Reading a Lipocalin-Like Surface, One Mutation at a Time

Let me start with a phenylalanine. It sits on a strand of our target, it is greasy and aromatic, and three different residues of the starting binder already lean on it. Keep it in mind as we go.

The target is a lipocalin-like domain-containing protein from Bacteroidales, and the binder is a nanobody. Everything here is computed: the structures are models, and "better" or "worse" reflects a predicted interface, not a measured affinity. Nobody knows yet whether any of these designs really binds.

Here are the two chains, each numbered sequentially from its first residue.

Target: MKKFLCFSLILLAFACASDPQKEMEKTIVGEWCNPYTYQSTGELKGFHFKKGGDCEAINIPSLELKSWEIKDGYLIVKGQEVAEDGTKEVYETKERIGLLTRDSLSLVVQEANPRLAFLYINAKKLKK

Starting binder: EVQLVESGGGLVQAGGSLRLSCVASGITVSDSALAWYRQPPGNERDWVATIYGDSTYYADSVKGRFTVSRDNAKNTLYLQMNSLEPEDTATYYCWDYFFRIWGQGTLVTVSS

That phenylalanine is the target's Phe118. In the starting model, the binder touches it with Ala33 from CDR1 and with Tyr97 and Phe98 from CDR3. Around it lie target Tyr36 and Thr37 on a helix, and Phe47, Leu63 and Tyr120 on strands. Each mutant is built on the best design so far, which I'll call the template. Try to guess each result before I give it.

1. We begin in CDR3 with R100Y. The binder's Arg100 packs against target Phe47 and Tyr120, hydrogen-bonds to Thr93 and Tyr120, and forms a salt bridge with Glu95; its backbone also hydrogen-bonds to Tyr91. R100Y: predicted to be a far better binder. The modelled pose shifts, and Tyr100 now packs on Phe47, Ile60 and Leu63 while keeping a hydrogen bond to Tyr120. The salt bridge is gone, but an uncharged aromatic ring probably suits those hydrophobic neighbors better. Tyr100 goes into the template.

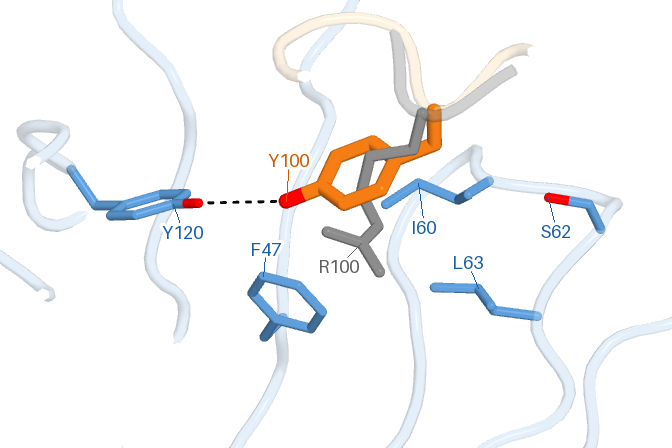
Close-up of R100Y, the old binder laid onto the new pose, with the old side chain in gray, the new one in orange, and target Phe47, Ile60, Ser62, Leu63 and Tyr120 in blue. The close-ups each come from a single predicted structure, whose polar contacts are dashed; a bond that most other predictions lack is treated as absent in the text.

2. Next comes a double mutant, D31T/Y57K. In the template, the binder's Asp31, in CDR1, packs on target Tyr36, and Tyr57, in CDR2, packs on Asn113 and Leu116. What D31T/Y57K does, basically, is sharply reduce the predicted binding. The model finds no placement it trusts, so there are no new contacts to read. Lysine's charge may sit poorly beside Leu116, but the two mutations arrive together and we can't divide the blame. The template stays.

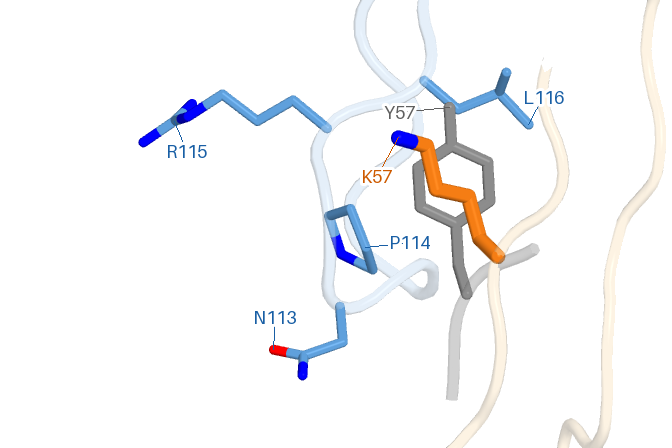
Close-up of Y57K, with target Asn113, Pro114, Arg115 and Leu116.

3. Now D31N/Y100E. Asp31 still rests on target Tyr36, and Tyr100 sits among Phe47, Ile60 and Leu63, with its hydrogen bond to Tyr120. Following D31N/Y100E, predicted binding to the target is greatly reduced. Once again the modelled interface is too uncertain to give contacts for either residue. A negative charge among hydrophobic side chains is a plausible culprit, though D31N came along with it. We keep the template as it was.

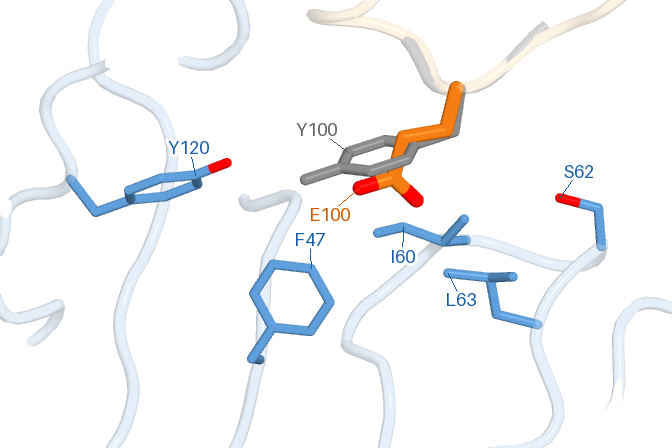
Close-up of Y100E, the variant laid onto the earlier design's pose, with target Phe47, Ile60, Ser62, Leu63 and Tyr120.

4. Over to CDR2, with Y52W/D54G. The binder's Tyr52 packs on target Leu116 and Phe118; Asp54 has no steady contact with the target. Were the binder to take on Y52W/D54G, the predicted result would be an improvement in binding. Trp52 keeps Phe118, gives up Leu116 and picks up Tyr36, while Gly54 touches nothing steadily. Nearby, Tyr57 trades Asn113 for Pro114, Phe98 gains Thr37, and Asp31 and Phe99 both let go of Tyr36. Perhaps the larger aromatic surface of tryptophan helps, but this mutant alone can't separate it from the glycine. Both mutations join the template.

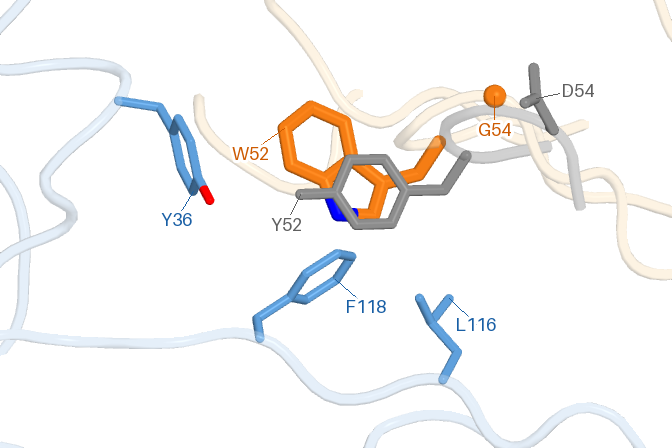
Close-up of Y52W and D54G, with target Tyr36, Leu116 and Phe118.

5. Back to our phenylalanine, with Y97E. In the template, the binder's Tyr97, in CDR3, packs on target Phe118. If Y97E is applied to the binder, predicted binding will go down, and by a lot. The model loses confidence in where Glu97 goes. Here the mutation stands alone, so the drop belongs to it, and the likely reason is simple: a charged side chain is a poor partner for a phenylalanine. The template is unchanged.

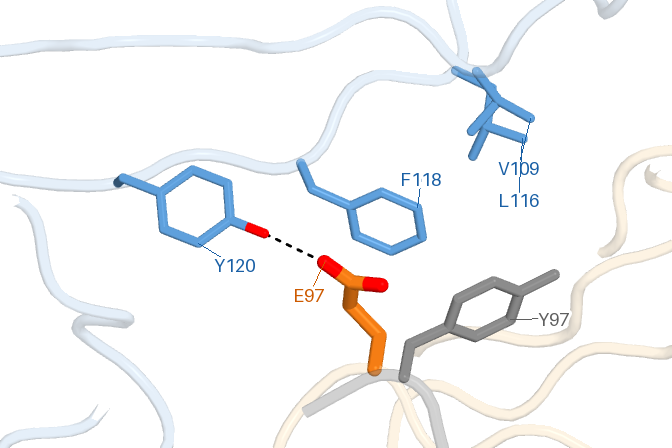
Close-up of Y97E, with target Val109, Leu116, Phe118 and Tyr120.

6. W95K is a curious one. The binder's Trp95, at the start of CDR3, makes only marginal contact with target Glu81. W95K: a far worse binder, by prediction. Lys95 has no steady contact with the target at all. Elsewhere, framework residues Tyr37 and Trp47 pick up Glu111, by a hydrogen bond and by packing respectively, and Trp47 leaves Gln110. None of that accounts for so large a drop, so I'll leave the cause open. The template carries on without it.

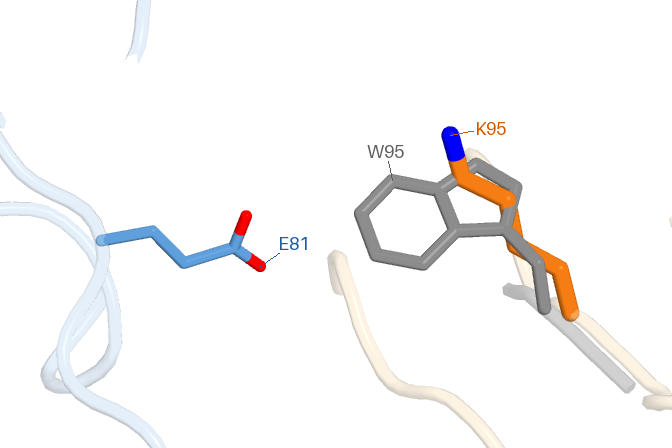
Close-up of W95K, with target Glu81.

7. A33L/Y100S touches two loops. The binder's Ala33, in CDR1, packs on target Phe118. Tyr100 has its three hydrophobic neighbors, Phe47, Ile60 and Leu63, plus the hydrogen bond to Tyr120, and its backbone now hydrogen-bonds to Ser62. What A33L/Y100S does, basically, is cut predicted binding heavily. Neither new side chain is placed with confidence. Serine keeps a hydroxyl but has no ring to fill the space, which may matter; the added bulk at position 33 could matter too. The template holds.

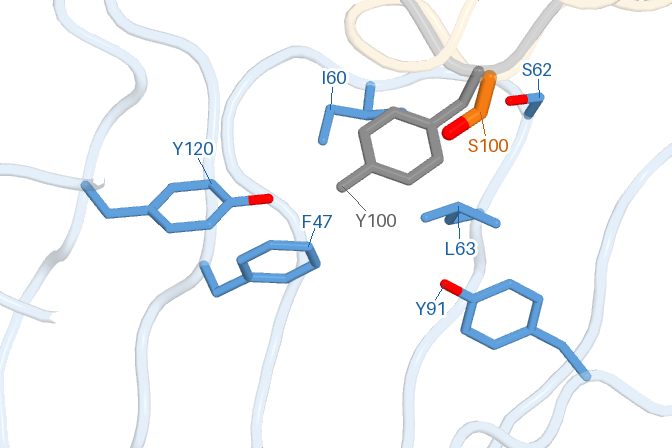
Close-up of Y100S, the variant laid onto the earlier design's pose, with target Phe47, Ile60, Ser62, Leu63, Tyr91 and Tyr120.

8. Y57F/F99L looks gentle on paper. The binder's Tyr57 packs on target Pro114 and Leu116, and Phe99, in CDR3, packs on Thr37, Thr41 and Lys45. Following Y57F/F99L, predicted binding is strongly reduced. This time we can see the contacts, in a shifted pose: Phe57 keeps Leu116 but swaps Pro114 for Arg115, and Leu99 keeps only Lys45. Leucine's smaller, non-aromatic side chain may cover less of the helix, though we can't say which mutation does the damage. We return to the template.

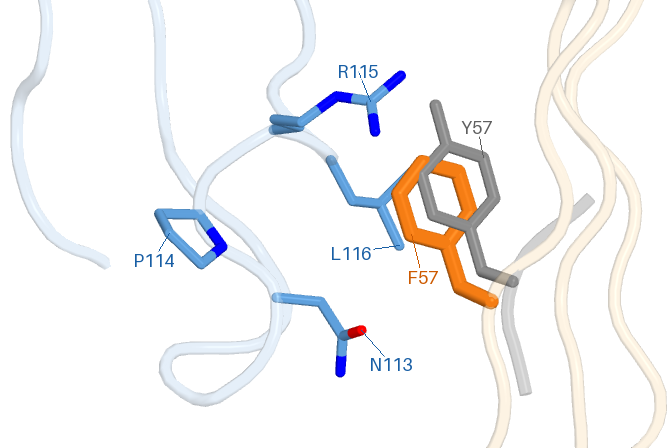
Close-up of Y57F, with target Asn113, Pro114, Arg115 and Leu116.

9. F98M is a single change in CDR3. The binder's Phe98 packs on target Asn34, Tyr36, Thr37 and Phe118. Were the binder to take on F98M, the predicted result would be a large loss of binding. Met98 holds on to Tyr36 and Phe118 but loses Asn34 and Thr37. Asp31 regains Tyr36, with packing and a backbone hydrogen bond, while Trp52 loses Tyr36 and Tyr100 loses Leu63. Methionine is hydrophobic but has no ring, and that may be what this spot misses. The template keeps Phe98.

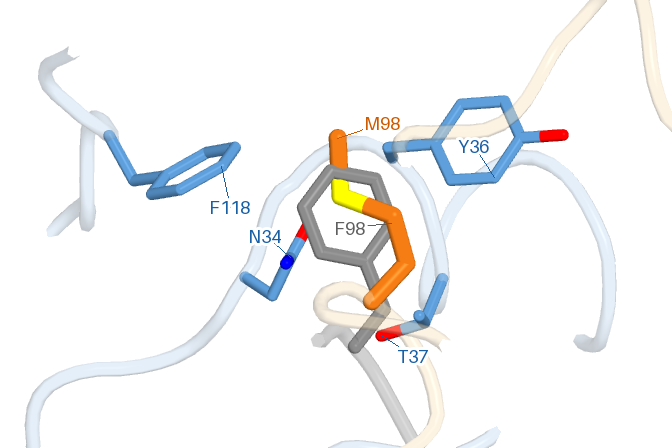
Close-up of F98M, with target Asn34, Tyr36, Thr37 and Phe118.

10. Y100L gives us position 100 on its own. Tyr100 packs on target Phe47, Ile60 and Leu63, hydrogen-bonds to Tyr120, and uses its backbone to reach Ser62. If Y100L is applied to the binder, predicted binding will go down steeply. No reliable contacts come out of the model for Leu100. Leucine is hydrophobic, so greasiness by itself seems not to be enough; the missing ring and hydroxyl are the likely difference. Tyr100 remains in the template.

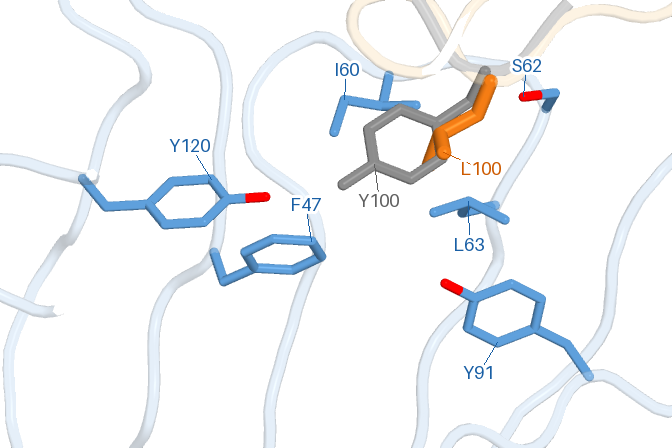
Close-up of Y100L, the variant laid onto the earlier design's pose, with target Phe47, Ile60, Ser62, Leu63, Tyr91 and Tyr120.

11. A33I/Y100M revisits two familiar places: Ala33 against target Phe118, and Tyr100 with its hydrophobic neighbors and its hydrogen bonds to Ser62 and Tyr120. A33I/Y100M: predicted to be a much worse binder. The model can't settle either side chain. Methionine, like leucine, lacks tyrosine's ring and hydroxyl, which fits the drop, but A33I may contribute as well. The template does not move.

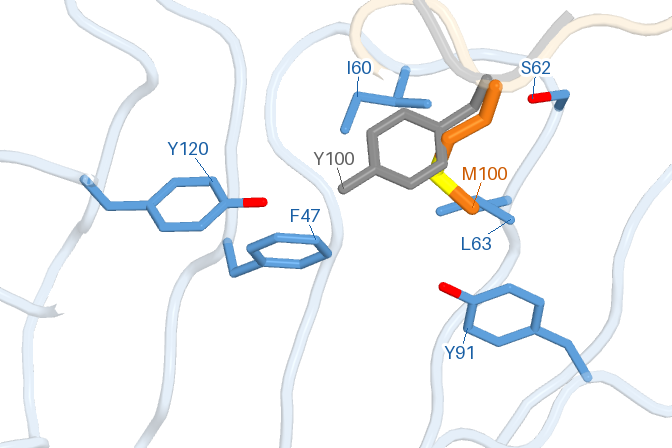
Close-up of Y100M, the variant laid onto the earlier design's pose, with target Phe47, Ile60, Ser62, Leu63, Tyr91 and Tyr120.

12. Y97M asks whether an uncharged, flexible side chain can do tyrosine's job against target Phe118. What Y97M does, basically, is reduce predicted binding by a wide margin. Met97 has no dependable position in the model. So removing the charge we saw in Y97E is no rescue, and the aromatic ring itself is probably part of what counts. Tyr97 stays in the template.

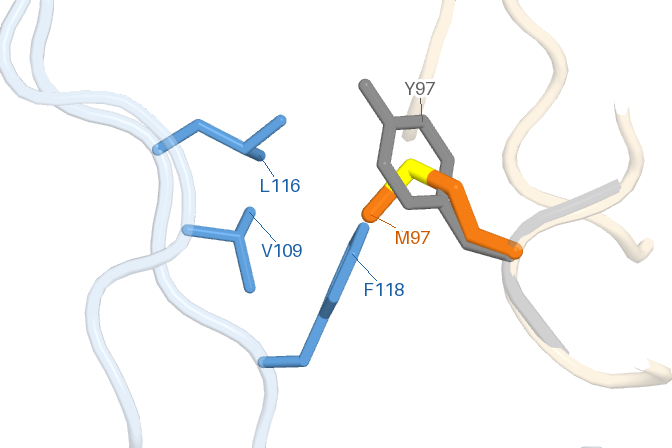
Close-up of Y97M, the variant laid onto the earlier design's pose, with target Val109, Leu116 and Phe118.

13. Y97H/Y100V changes two CDR3 tyrosines at once: Tyr97 on target Phe118, and Tyr100 among Phe47, Ile60 and Leu63, with its links to Ser62 and Tyr120. Following Y97H/Y100V, predicted binding is far lower. Contacts for both residues are unresolved. Valine is much smaller than tyrosine and can't make its side-chain hydrogen bond, which may be reason enough; what histidine does here can't be told apart. We go back to the template.

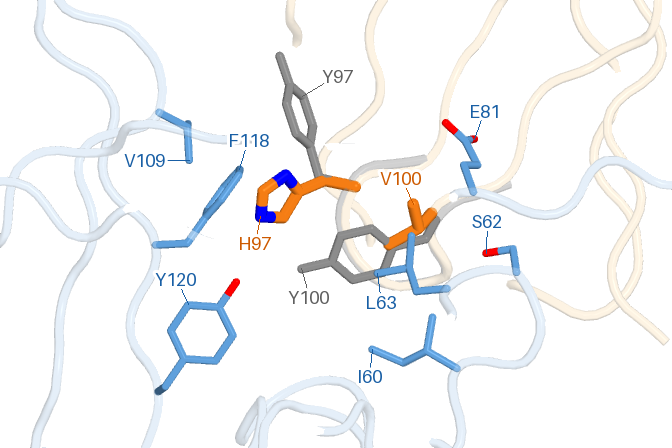
Close-up of Y97H and Y100V, the variant laid onto the earlier design's pose, with target Ile60, Ser62, Leu63, Glu81, Val109, Phe118 and Tyr120.

14. T50I/F98E pairs CDR2 with CDR3. The binder's Thr50 packs on target Leu116, and Phe98 covers Asn34, Tyr36, Thr37 and Phe118. Were the binder to take on T50I/F98E, the predicted result would be a severe loss of binding. The model offers no trustworthy contacts for Ile50 or Glu98. Putting a charge where a phenylalanine met aromatic residues is the likelier problem, but T50I isn't cleared. The template is kept.

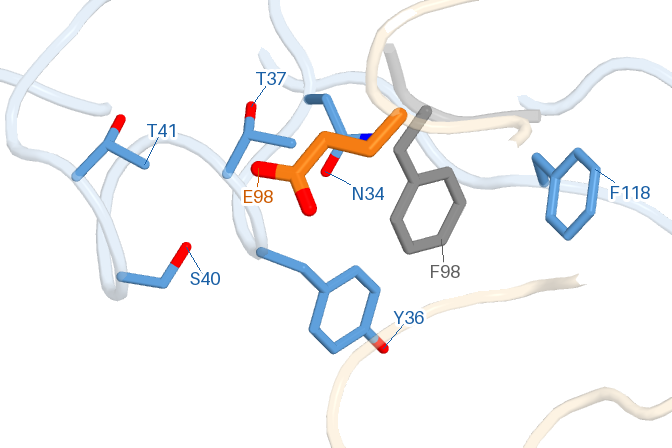
Close-up of F98E, the variant laid onto the earlier design's pose, with target Asn34, Tyr36, Thr37, Ser40, Thr41 and Phe118.

15. Y57R/F98L: here Tyr57 leaves target Pro114 and Leu116, and Phe98 leaves Asn34, Tyr36, Thr37 and Phe118. If Y57R/F98L is applied to the binder, predicted binding will go down markedly. Neither replacement is confidently positioned. Leucine at 98 is hydrophobic without being aromatic, just as methionine was, so a missing ring could explain part of this; arginine's charge could explain the rest. The template is retained.

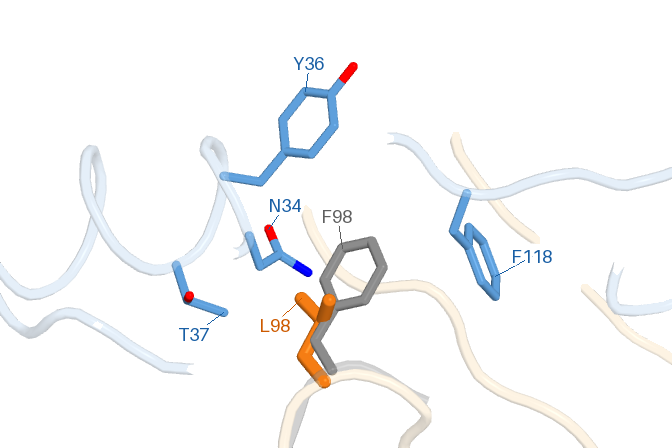
Close-up of F98L, the variant laid onto the earlier design's pose, with target Asn34, Tyr36, Thr37 and Phe118.

16. F99M/Y100W puts a bigger aromatic at position 100. Phe99 packs on target Thr37, Thr41 and Lys45; Tyr100 has the contacts we know. F99M/Y100W: a far worse binder, says the prediction. Yet the model does show an interface. Trp100 keeps Phe47, Ile60 and Leu63, adds Tyr91 and hydrogen-bonds to Glu81, but loses its bonds to Ser62 and Tyr120. Met99 loses Thr37, as does Phe98. Tyr37 gains a hydrogen bond to Gln110, Trp47 gains Asn113, and Tyr57 swaps Pro114 for Asn113. Tryptophan's extra size may be unwelcome, but the contacts don't settle it. The template stands.

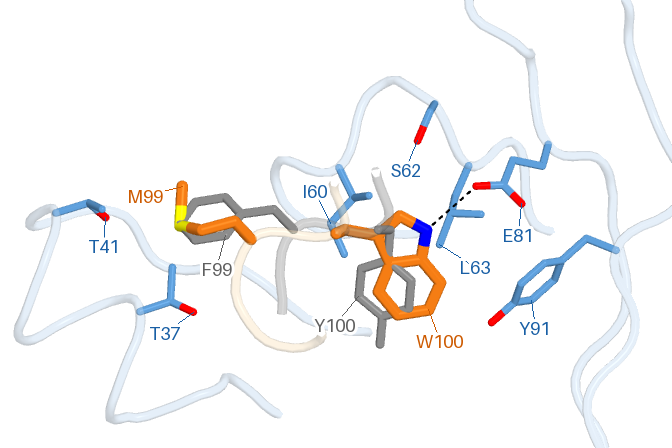
Close-up of F99M and Y100W, with target Thr37, Thr41, Ile60, Ser62, Leu63, Glu81 and Tyr91.

17. W52F trims an aromatic in CDR2. The binder's Trp52 packs on target Tyr36 and Phe118. What W52F does, basically, is reduce predicted binding, plainly but less drastically than many mutants we've seen. Phe52 keeps Phe118 and loses Tyr36. Tyr57 goes from Pro114 to Asn113, and Phe98 drops Thr37. The smaller ring probably covers less of the target. The template keeps Trp52.

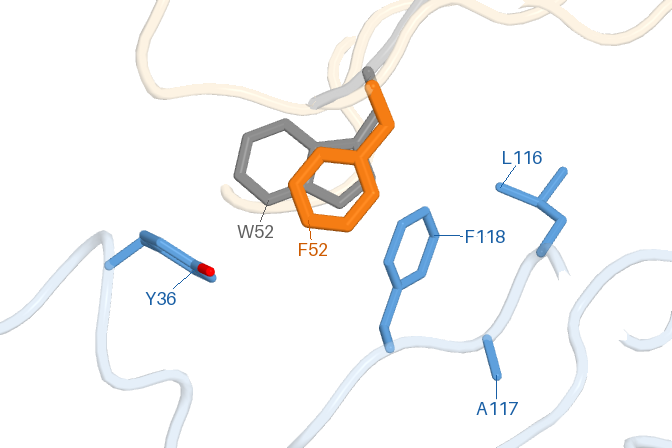
Close-up of W52F, with target Tyr36, Leu116, Ala117 and Phe118.

So the best design overall is the template from Y52W/D54G, which carries R100Y, Y52W and D54G. It is predicted to be far better than the starting binder, with moderate confidence in its modelled interface.

Final binder: EVQLVESGGGLVQAGGSLRLSCVASGITVSDSALAWYRQPPGNERDWVATIWGGSTYYADSVKGRFTVSRDNAKNTLYLQMNSLEPEDTATYYCWDYFFYIWGQGTLVTVSS

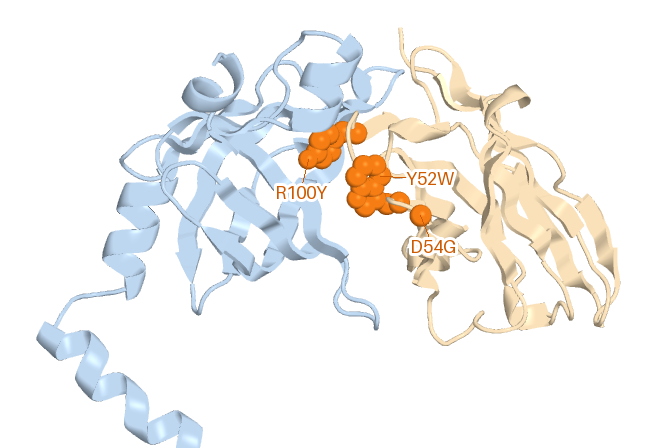
The whole final complex, with the target in pale blue, the binder in pale orange, and the side chains that differ from the start shown as orange spheres.

What does this target want from a binder? The predictions favor aromatic side chains around Phe118. Position 97 wants its tyrosine: glutamate and methionine each fail alone. Position 98 wants phenylalanine: methionine fails alone, and glutamate and leucine fail in company. Position 52 favors tryptophan over phenylalanine; its gain over tyrosine came with D54G, so that credit is shared.

Position 100, facing target Phe47, Ile60, Leu63 and Tyr120, favors tyrosine, which combines a ring with a hydrogen-bonding hydroxyl. Arginine and leucine are each clearly poorer there. Glutamate, serine, methionine, valine and tryptophan also do badly, but always alongside a second mutation.

Other positions call for caution. Trp95 is worth keeping over lysine, though its contacts don't say why. Tyr57 and Phe99 are best left alone until they are tested singly, and the same goes for Ala33, Thr50 and Asp31. Above all, the predictions advise against putting charge into this hydrophobic, aromatic patch, or assuming that any greasy side chain can stand in for a ring.